Scientist: What surface does the binder cover on this target, a gammaproteobacterial type III pantothenate kinase?

Colleague: Its two helices lie across a patch near the kinase's C-terminal end, made of a short helix and neighbouring loops. Every structure and binding outcome here is computed, with nothing measured.

Scientist: The target sequence is: MILLADVGNSRIKWVGCEEDEFRLRGQARHGDESWTELATRLWEELPRPARMLVVSVAGPEARAELSKWVRHAWAIEAEFVVATAAACGIRNSYTEPERMGADRWVAMIAARALTRQTCYVVDCGTAVTIDALAADGRHLGGVIVPGMRLMREALYRETRQIPPEAGEVRLFGQNTRDGVWGGAVYAVASAIDGITARMAAVGGPGPRLLTGGDAGTVLPCLEGTYRLEPDLIFKGLQVIAGV

The starting binder is: MTFEELKRRSMALWDQAEPIYFQLAAVPDDDDPDNQRRRAELERQIDEVDAARRALNREYRAEQ

Modelled complex:
């Protein structure tokens, strides 16, 4: 079994990969306990993996604590993925490749394994990221915009009159709560549709892949046809593990 | 319809679009009139899938 982990800004998600199947799924919020306490609670009863691959946006302290725990508990080294100049059939467009978020890099590796066509990779997470990957494997570039929660939090922080509770998703919101909630959903959906269309006008038509925790919320408001890939990050880690 | 049904029907529309994208990628990107006509026909087929997608979403939203 190979353990694949996605350490996001507020959640850690994992799967056990065995014979191309994902098993032993889990997720948890992090930030309320030490990484050692969290890892013990989540993983002490898991079967010992032969390898562990991690994509993380958490800082170096989280990486150090998780590495120490994995070494102590399982006698293996956790393999933290970093974006590079080239790997797995794709080439990074960044002048400094390691500055690309490792999650975006892993998602593009997964996309390359799923299609050899020019494609557009949309990840609806804390930020919404959209990356264009050409048929020849070159990353054409991408954009980063705030996700729905960050948009709402910015309004709550700056205007104090915005209610914190979720509203209904309505194009014609008739109270402030619905205006804020629906506005965030439609803003993200419109950005996804509009940006992928603009990218395709330059880079060529191609599949549009959709992932991320907010993908289900924006899906009813999208106008384009997207390939739903809820496990895209794990599929990318799987490719890296079995190169 | 339920959200699970929306997801299922959304993936069915993707299954219709995928082979069209494959065919489109195989058309040379040049000024040959036959290639231009073929590309336009495939793009029209993608537009039809996108229209079906928009109709599916309108149906779902109207029921919420």
């Amino acid at each position: 079994m190979i353990l694949l982990a996605d350490v996001g800004n507020s959640r850690i998600k994992w799967v056990g990969c065995e014979e191309d199947e994902f098993r032993l799924r889990g997720q948890a919020r992090h930030g309320d306990e030490s990484w050692t306490e969290l890892a013990t609670r989540l993983w002490e009863e898991l079967p010992r993996p032969a390898r562990m691959l991690v994509v993380s946006v958490a800082g170096p302290e989280a990486r150090a604590e998780l590495s120490k725990w994995v070494r102590h508990a399982w006698a293996i080294e956790a393999e933290f993925v970093v974006a590079t100049a080239a790997a797995c059939g794709i080439r990074n467009s960044y002048t400094e490749p390691e500055r690309m978020g490792a999650d975006r890099w892993v998602a593009m590796i997964a996309a390359r394994a799923l299609t050899r066509q020019t494609c557009y990779v949309v990840d609806c997470g804390t930020a919404v990221t959209i990356d264009a990957l050409a048929a020849d494997g070159r990353h054409l570039g991408g954009v980063i915009v705030p996700g729905m929660r960050l948009m709402r939090e910015a309004l709550y922080r700056e205007t104090r009159q915005i209610p914190p509770e979720a509203g209904e998703v309505r194009l014609f919101g008739q109270n402030t709560r619905d205006g804020v909630w629906g506005g965030a959903v439609y803003a993200v959906a419109s950005a996804i549709d509009g940006i992928t269309a603009r990218m395709a006008a330059v880079g060529g038509p191609g599949p549009r892949l959709l992932t991320g925790g907010d993908a289900g919320t924006v899906l009813p408001c999208l106008e384009g046809t997207y390939r739903l890939e809820p496990d895209l990050i794990f599929k990318g880690l799987q490719v890296i593990a079995g190169v | 319809m339920t959200f699970e049904e929306l997801k299922r029907r959304s993936m069915a529309l993707w299954d219709q679009a995928e082979p069209i994208y494959f065919q489109l990628a195989a058309v040379p990107d040049d000024d040959d009139p036959d290639n231009q006509r073929r590309r336009a026909e495939l793009e029209r087929q993608i537009d039809e899938v996108d229209a079906a997608r928009r109709a599916l979403n309108r149906e779902y939203r109207a029921e919420q």

What does the mutation S10H do to it?

Colleague: Predicted binding is reduced. Binder S10, on the first helix, only grazes target L219, and the histidine variant cannot be placed reliably on the target. A ring may be too bulky there. The starting design remains the incumbent, our best so far.

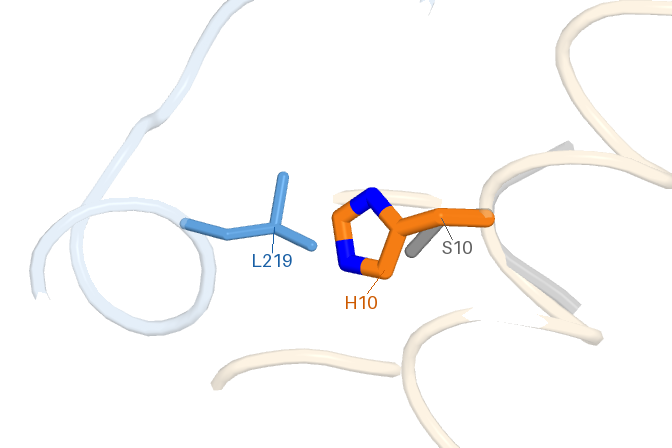
S10H near target L219, with the old side chain in gray, the new one in orange and target residues in blue. Throughout, dashed lines are the polar contacts of just the one model drawn; some don't hold up in repeat predictions, and the text doesn't count them.

Scientist: And L6Y, one turn earlier?

Colleague: The predicted effect is negative. Binder L6 rests against target P220. Tyrosine offers a larger surface and a hydroxyl, but the variant's position is too uncertain to say what either touches. Leucine stays.

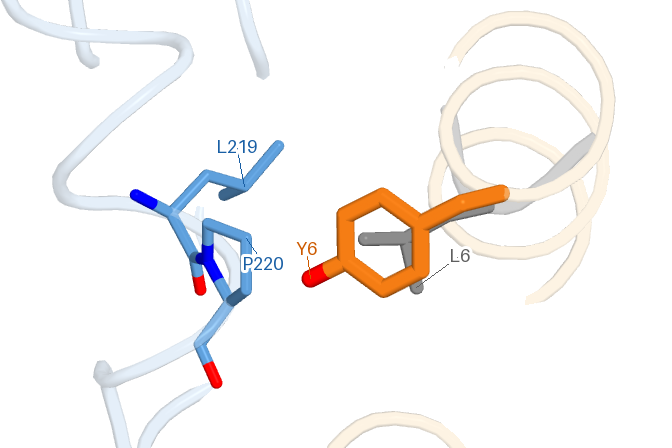
L6Y beside target L219 and P220.

Scientist: What about F22L together with Y60L?

Colleague: Predicted binding is greatly reduced. In the incumbent, the backbone of F22 hydrogen-bonds to target Q117, while Y60 on the second helix leans on target P220. The variant has no dependable placement. Removing two aromatic rings may cost packing, but I cannot separate the mutations.

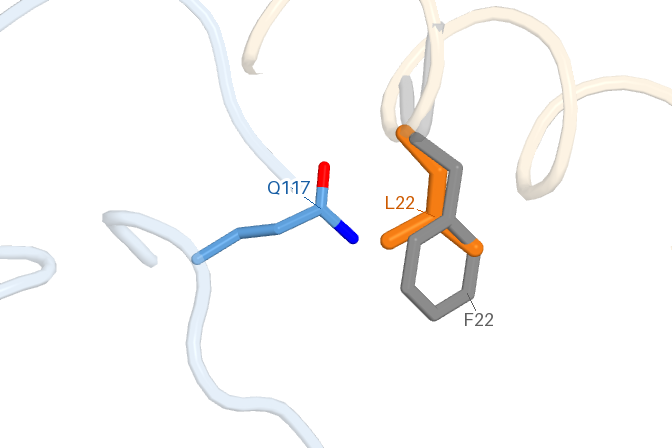
F22L near target Q117, overlaid on the earlier design's pose.

Scientist: Suppose position 10 takes a charge, with S10E.

Colleague: That has a strongly negative predicted effect. Serine's light touch on target L219 gives way to an unresolved binding mode. As with histidine, size may be the trouble, and a carboxylate would also be costly to bury beside a leucine.

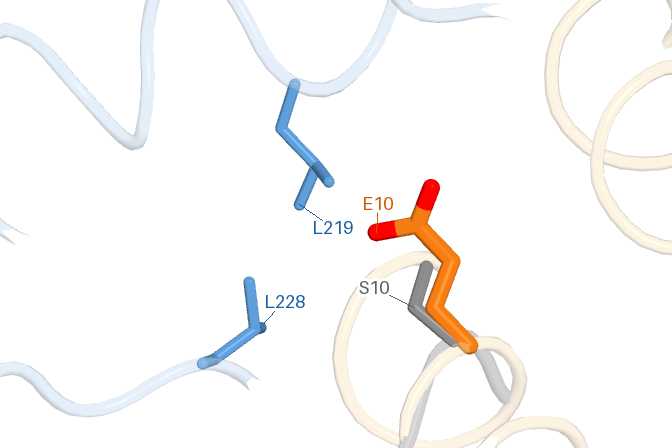
S10E near target L219 and L228, overlaid on the earlier design's pose.

Scientist: How does F3M with Y21D fare?

Colleague: It reduces predicted binding. Binder F3 covers target G216, and Y21 covers target P205 and G206. Glycine and proline offer surfaces that suit a flat ring, so flexible methionine and charged aspartate may be poor substitutes. With no trustworthy arrangement for the variant, either could be responsible.

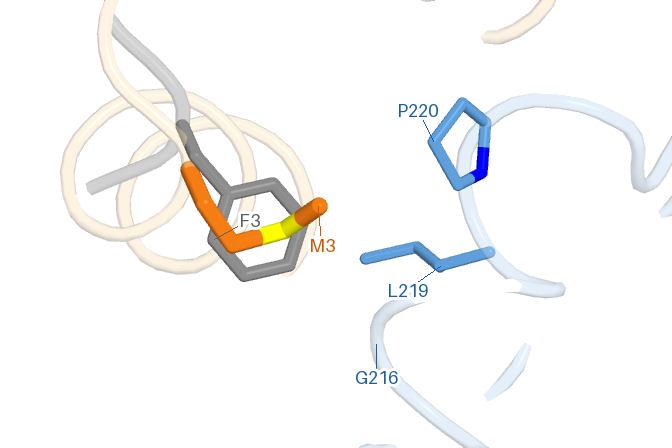
F3M with target G216, L219 and P220.

Scientist: What if L6Y is paired with F22N?

Colleague: Predicted binding is improved, and this becomes the incumbent. Y6 keeps leucine's contact with target P220, adds packing against L219 and hydrogen-bonds to the L219 backbone. N22 hydrogen-bonds to target Q117 through its side chain, where phenylalanine uses its backbone. Elsewhere, binder D50 meets target G224, and binder R54 gains a salt bridge to target E223.

Since L6Y alone is unfavorable, F22N makes the difference on that background, perhaps because an amide suits a glutamine partner. Whether it would help without Y6 is unknown.

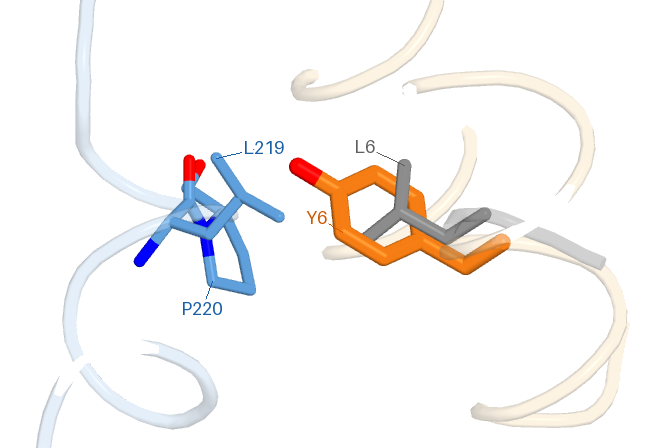
L6Y with target L219 and P220.

Scientist: From there, what happens with Y6F and Y21F?

Colleague: The predicted effect is strongly negative. Y6 has its bond to the target L219 backbone, and Y21 now lies over target G206 and P207. Phenylalanine keeps each ring but removes its hydroxyl, and the complex becomes uncertain. Losing the Y6 hydrogen bond is a plausible cause, though Y21F may contribute. Both tyrosines stay.

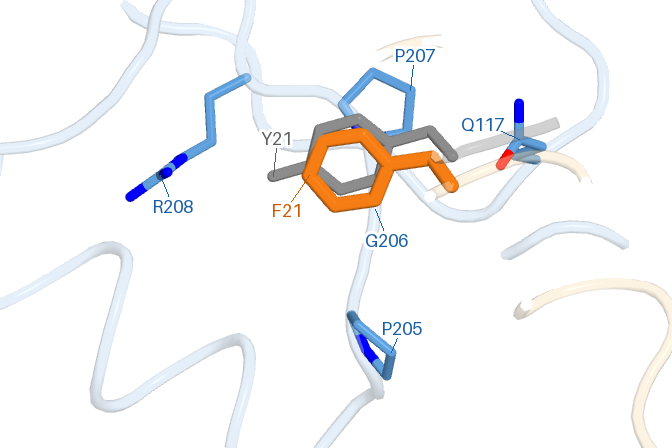
Y21F among target Q117, P205, G206, P207 and R208.

Scientist: And Y21K on its own?

Colleague: Predicted binding is sharply reduced, and no reliable docking emerges. A flexible, charged lysine probably cannot replace tyrosine's broad contact with target G206 and P207. This time the loss belongs to position 21 alone.

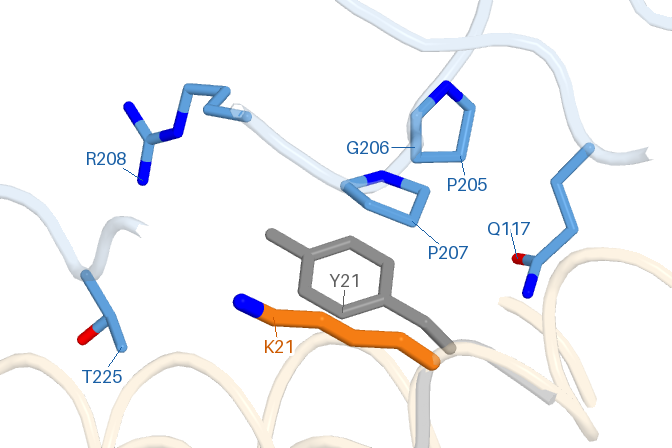
Y21K near target Q117, P205 to R208 and T225, overlaid on the earlier design's pose.

Scientist: What does K7L do?

Colleague: It greatly improves predicted binding and gives us a new incumbent. Binder K7 lies against target L228, whereas L7 only brushes L219 and L228, and binder R53 loses a hydrogen bond to the target G224 backbone. Those contacts don't explain the gain. Possibly it helps to remove a charge beside the target's leucines, or leucine steadies the binder's helix.

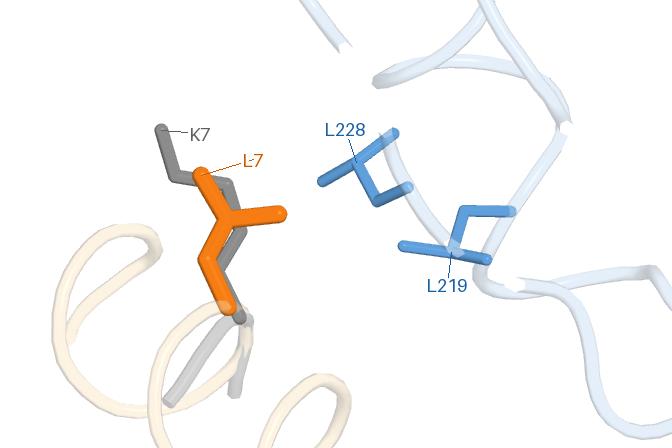
K7L beside target L219 and L228.

Scientist: How about P19G, within the first helix?

Colleague: The predicted effect is large and negative. Neither residue touches the target consistently, yet the interface shifts. Binder L7, M11 and W14 gain packing with target L228, R227 and T225, respectively. Meanwhile, binder E18 loses its salt bridge to target R227, and binder V49 leaves T225. I infer that rigid proline holds the helix in a useful shape that glycine relaxes, so proline stays.

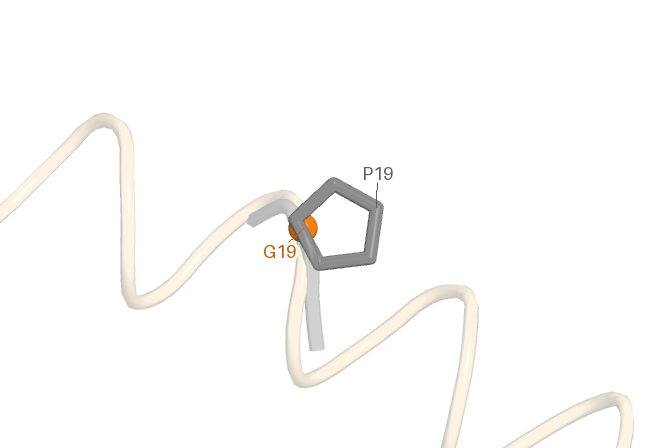
P19G, with no target residue close enough to be drawn.

Scientist: Could position 22 take leucine, as in N22L?

Colleague: Predicted binding is heavily reduced. Leucine is close to asparagine in size, but its side chain cannot hydrogen-bond to target Q117, and the variant finds no convincing placement. That supports a preference for a polar partner here.

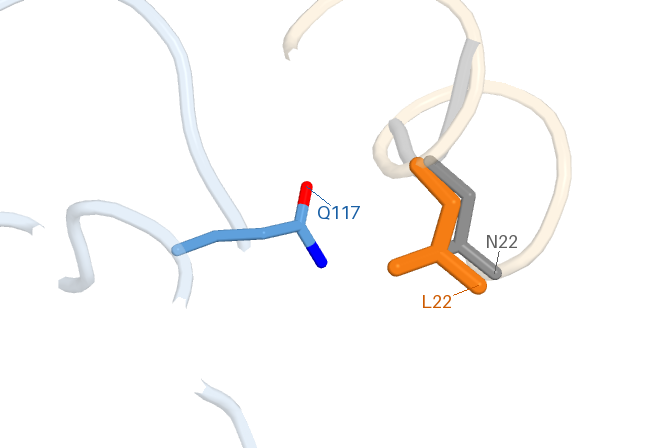
N22L beside target Q117.

Scientist: What does S10H do on the current incumbent?

Colleague: Its predicted effect is strongly negative. Serine still just skims target L219, and histidine again leaves the binder's position in doubt. The mutations carried forward have apparently made no room for a ring.

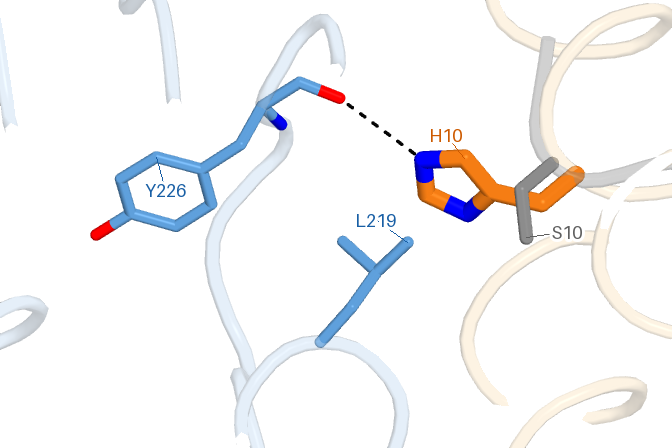
S10H near target L219 and Y226.

Scientist: And S10N combined with P19G?

Colleague: Predicted binding is much reduced. N10 trades serine's faint L219 contact for a hydrogen bond to the target Y226 backbone, while position 19 stays off the target. Binder W14 gains a bond to the target R208 backbone, and L7 and M11 gain the same packing as with P19G alone. But the E18 salt bridge and the V49 contact go again, along with binder A25's contact with target Q117. P19G could account for the drop by itself, so asparagine's own effect is unclear.

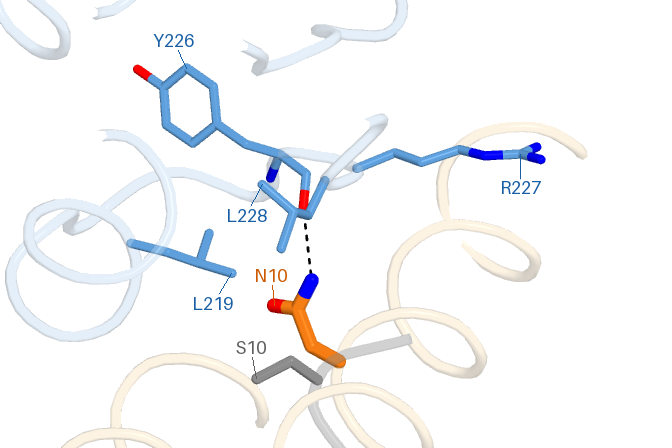
S10N with target L219, Y226, R227 and L228.

Scientist: On the second helix, what about N57F?

Colleague: The predicted effect is strongly negative. Binder N57 sits against target P220 and hydrogen-bonds to the backbone of L219, P220 and L222, where the target's short helix ends. A small amide suits such exposed backbone groups. Phenylalanine cannot make those bonds and may crowd the site, and its variant has no credible bound arrangement.

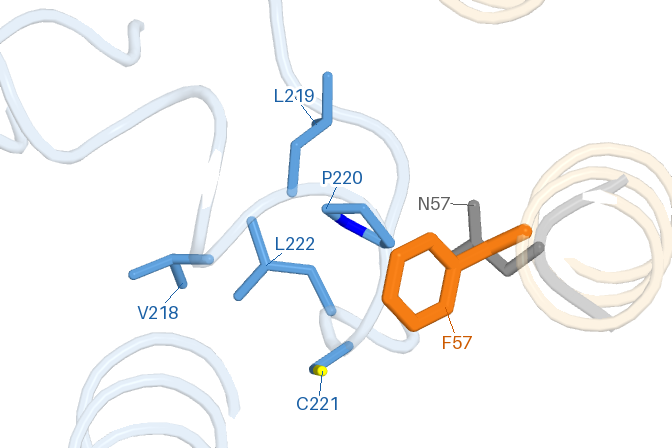
N57F near target V218 to L222, overlaid on the earlier design's pose.

Scientist: And R61M, a turn further along?

Colleague: Predicted binding is essentially unchanged. Arginine's hydrogen bond to the target P220 backbone is replaced by methionine's nonpolar contact with target V169 and P220. Binder R53 gains bonds to the L219 and G224 backbone, while N57 loses its bond to L219. The exchanges seem to balance, and the incumbent keeps R61.

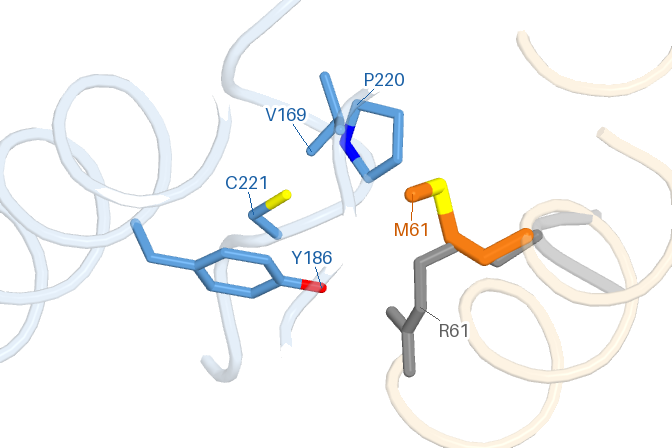
R61M with target V169, Y186, P220 and C221.

Scientist: What comes of R54H with Y60I?

Colleague: A large reduction in predicted binding. Binder R54 lies along target E223 and forms a salt bridge with it, which a shorter, mostly neutral histidine is unlikely to preserve. Isoleucine removes the Y60 ring from target P220. The variant cannot be positioned with confidence, and neither mutation can be singled out.

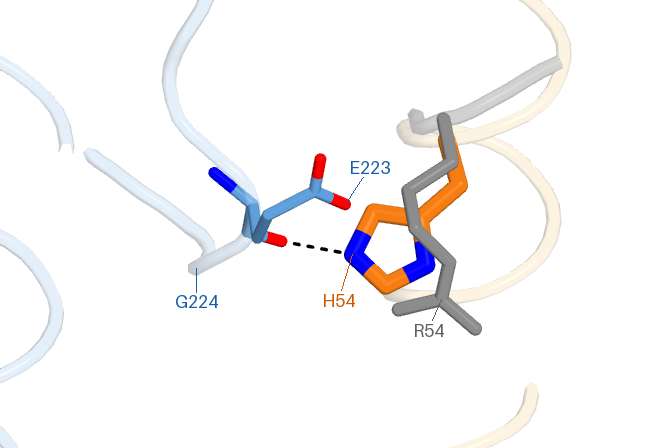
R54H near target E223 and G224.

Scientist: What about R53T?

Colleague: The predicted effect is strongly positive, making this the incumbent. Where R53 rests against target G224, T53 both touches and hydrogen-bonds to target T225. Binder D50 gains a salt bridge with target R208, and R61 settles against P220, although N57 loses its bond to the P220 backbone. Threonine's hydroxyl and methyl seem well matched to another threonine, and removing arginine may free D50 to pair with the target.

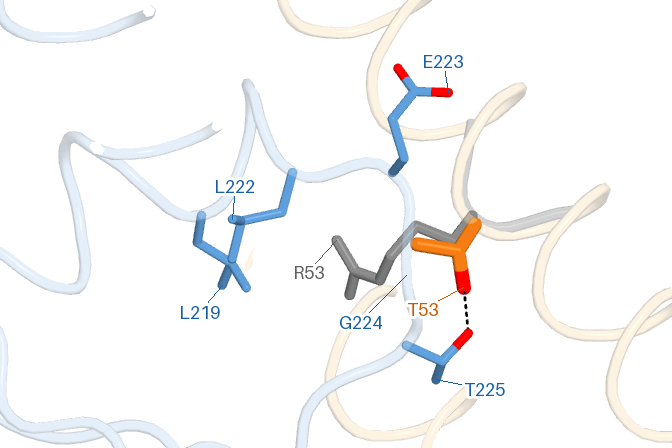
R53T with target L219, L222, E223, G224 and T225.

Scientist: And Q64M, at the binder's tip?

Colleague: Predicted binding is about the same. The backbone of Q64 hydrogen-bonds to target R170, whereas M64 touches target V169, and binder R61 adds contact with target C221. This looks like an even trade at a loose end, so glutamine stays.

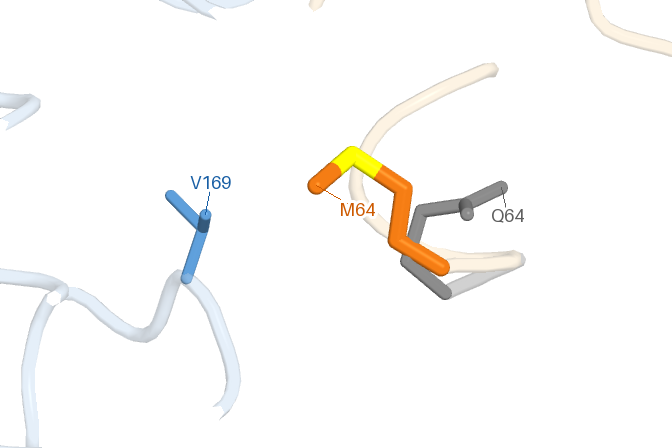
Q64M beside target V169.

Scientist: Which design is best overall?

Colleague: The one carrying L6Y, K7L, F22N and R53T. Its predicted binding is greatly improved over the start, and its interface is modelled with confidence.

Its sequence is: MTFEEYLRRSMALWDQAEPIYNQLAAVPDDDDPDNQRRRAELERQIDEVDAATRALNREYRAEQ

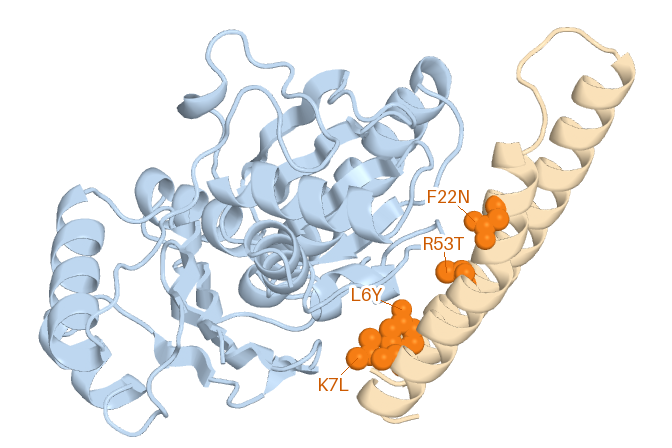
The final complex, with the target in pale blue, the binder in pale orange and side chains that differ from the start as orange spheres.

Scientist: So what does this target want from a binder?

Colleague: The predictions favor aromatic rings over its glycine and proline surfaces: binder F3 on G216, Y6 and Y60 on P220, Y21 on G206 and P207, and W14 across P207, T225 and R227. Only Y21 has a replacement tested alone in support of keeping its ring, and Y6 is favored only in company with N22.

They also favor compact polar side chains at the hydrogen-bonding sites, with binder N22 facing Q117, T53 facing T225 and N57 facing the L219 and L222 backbone. Complementary charges complete the modelled interface, pairing binder E18 with R227, D50 with R208 and R54 with E223. Leucine is preferred to lysine at binder position 7, while 61 and 64 each tolerate methionine.

The predictions argue against histidine or glutamate at binder position 10, glycine at 19, lysine at 21, leucine at 22 and phenylalanine at 57. They favor keeping S10 small and P19 rigid, even though both make little or no contact with the target.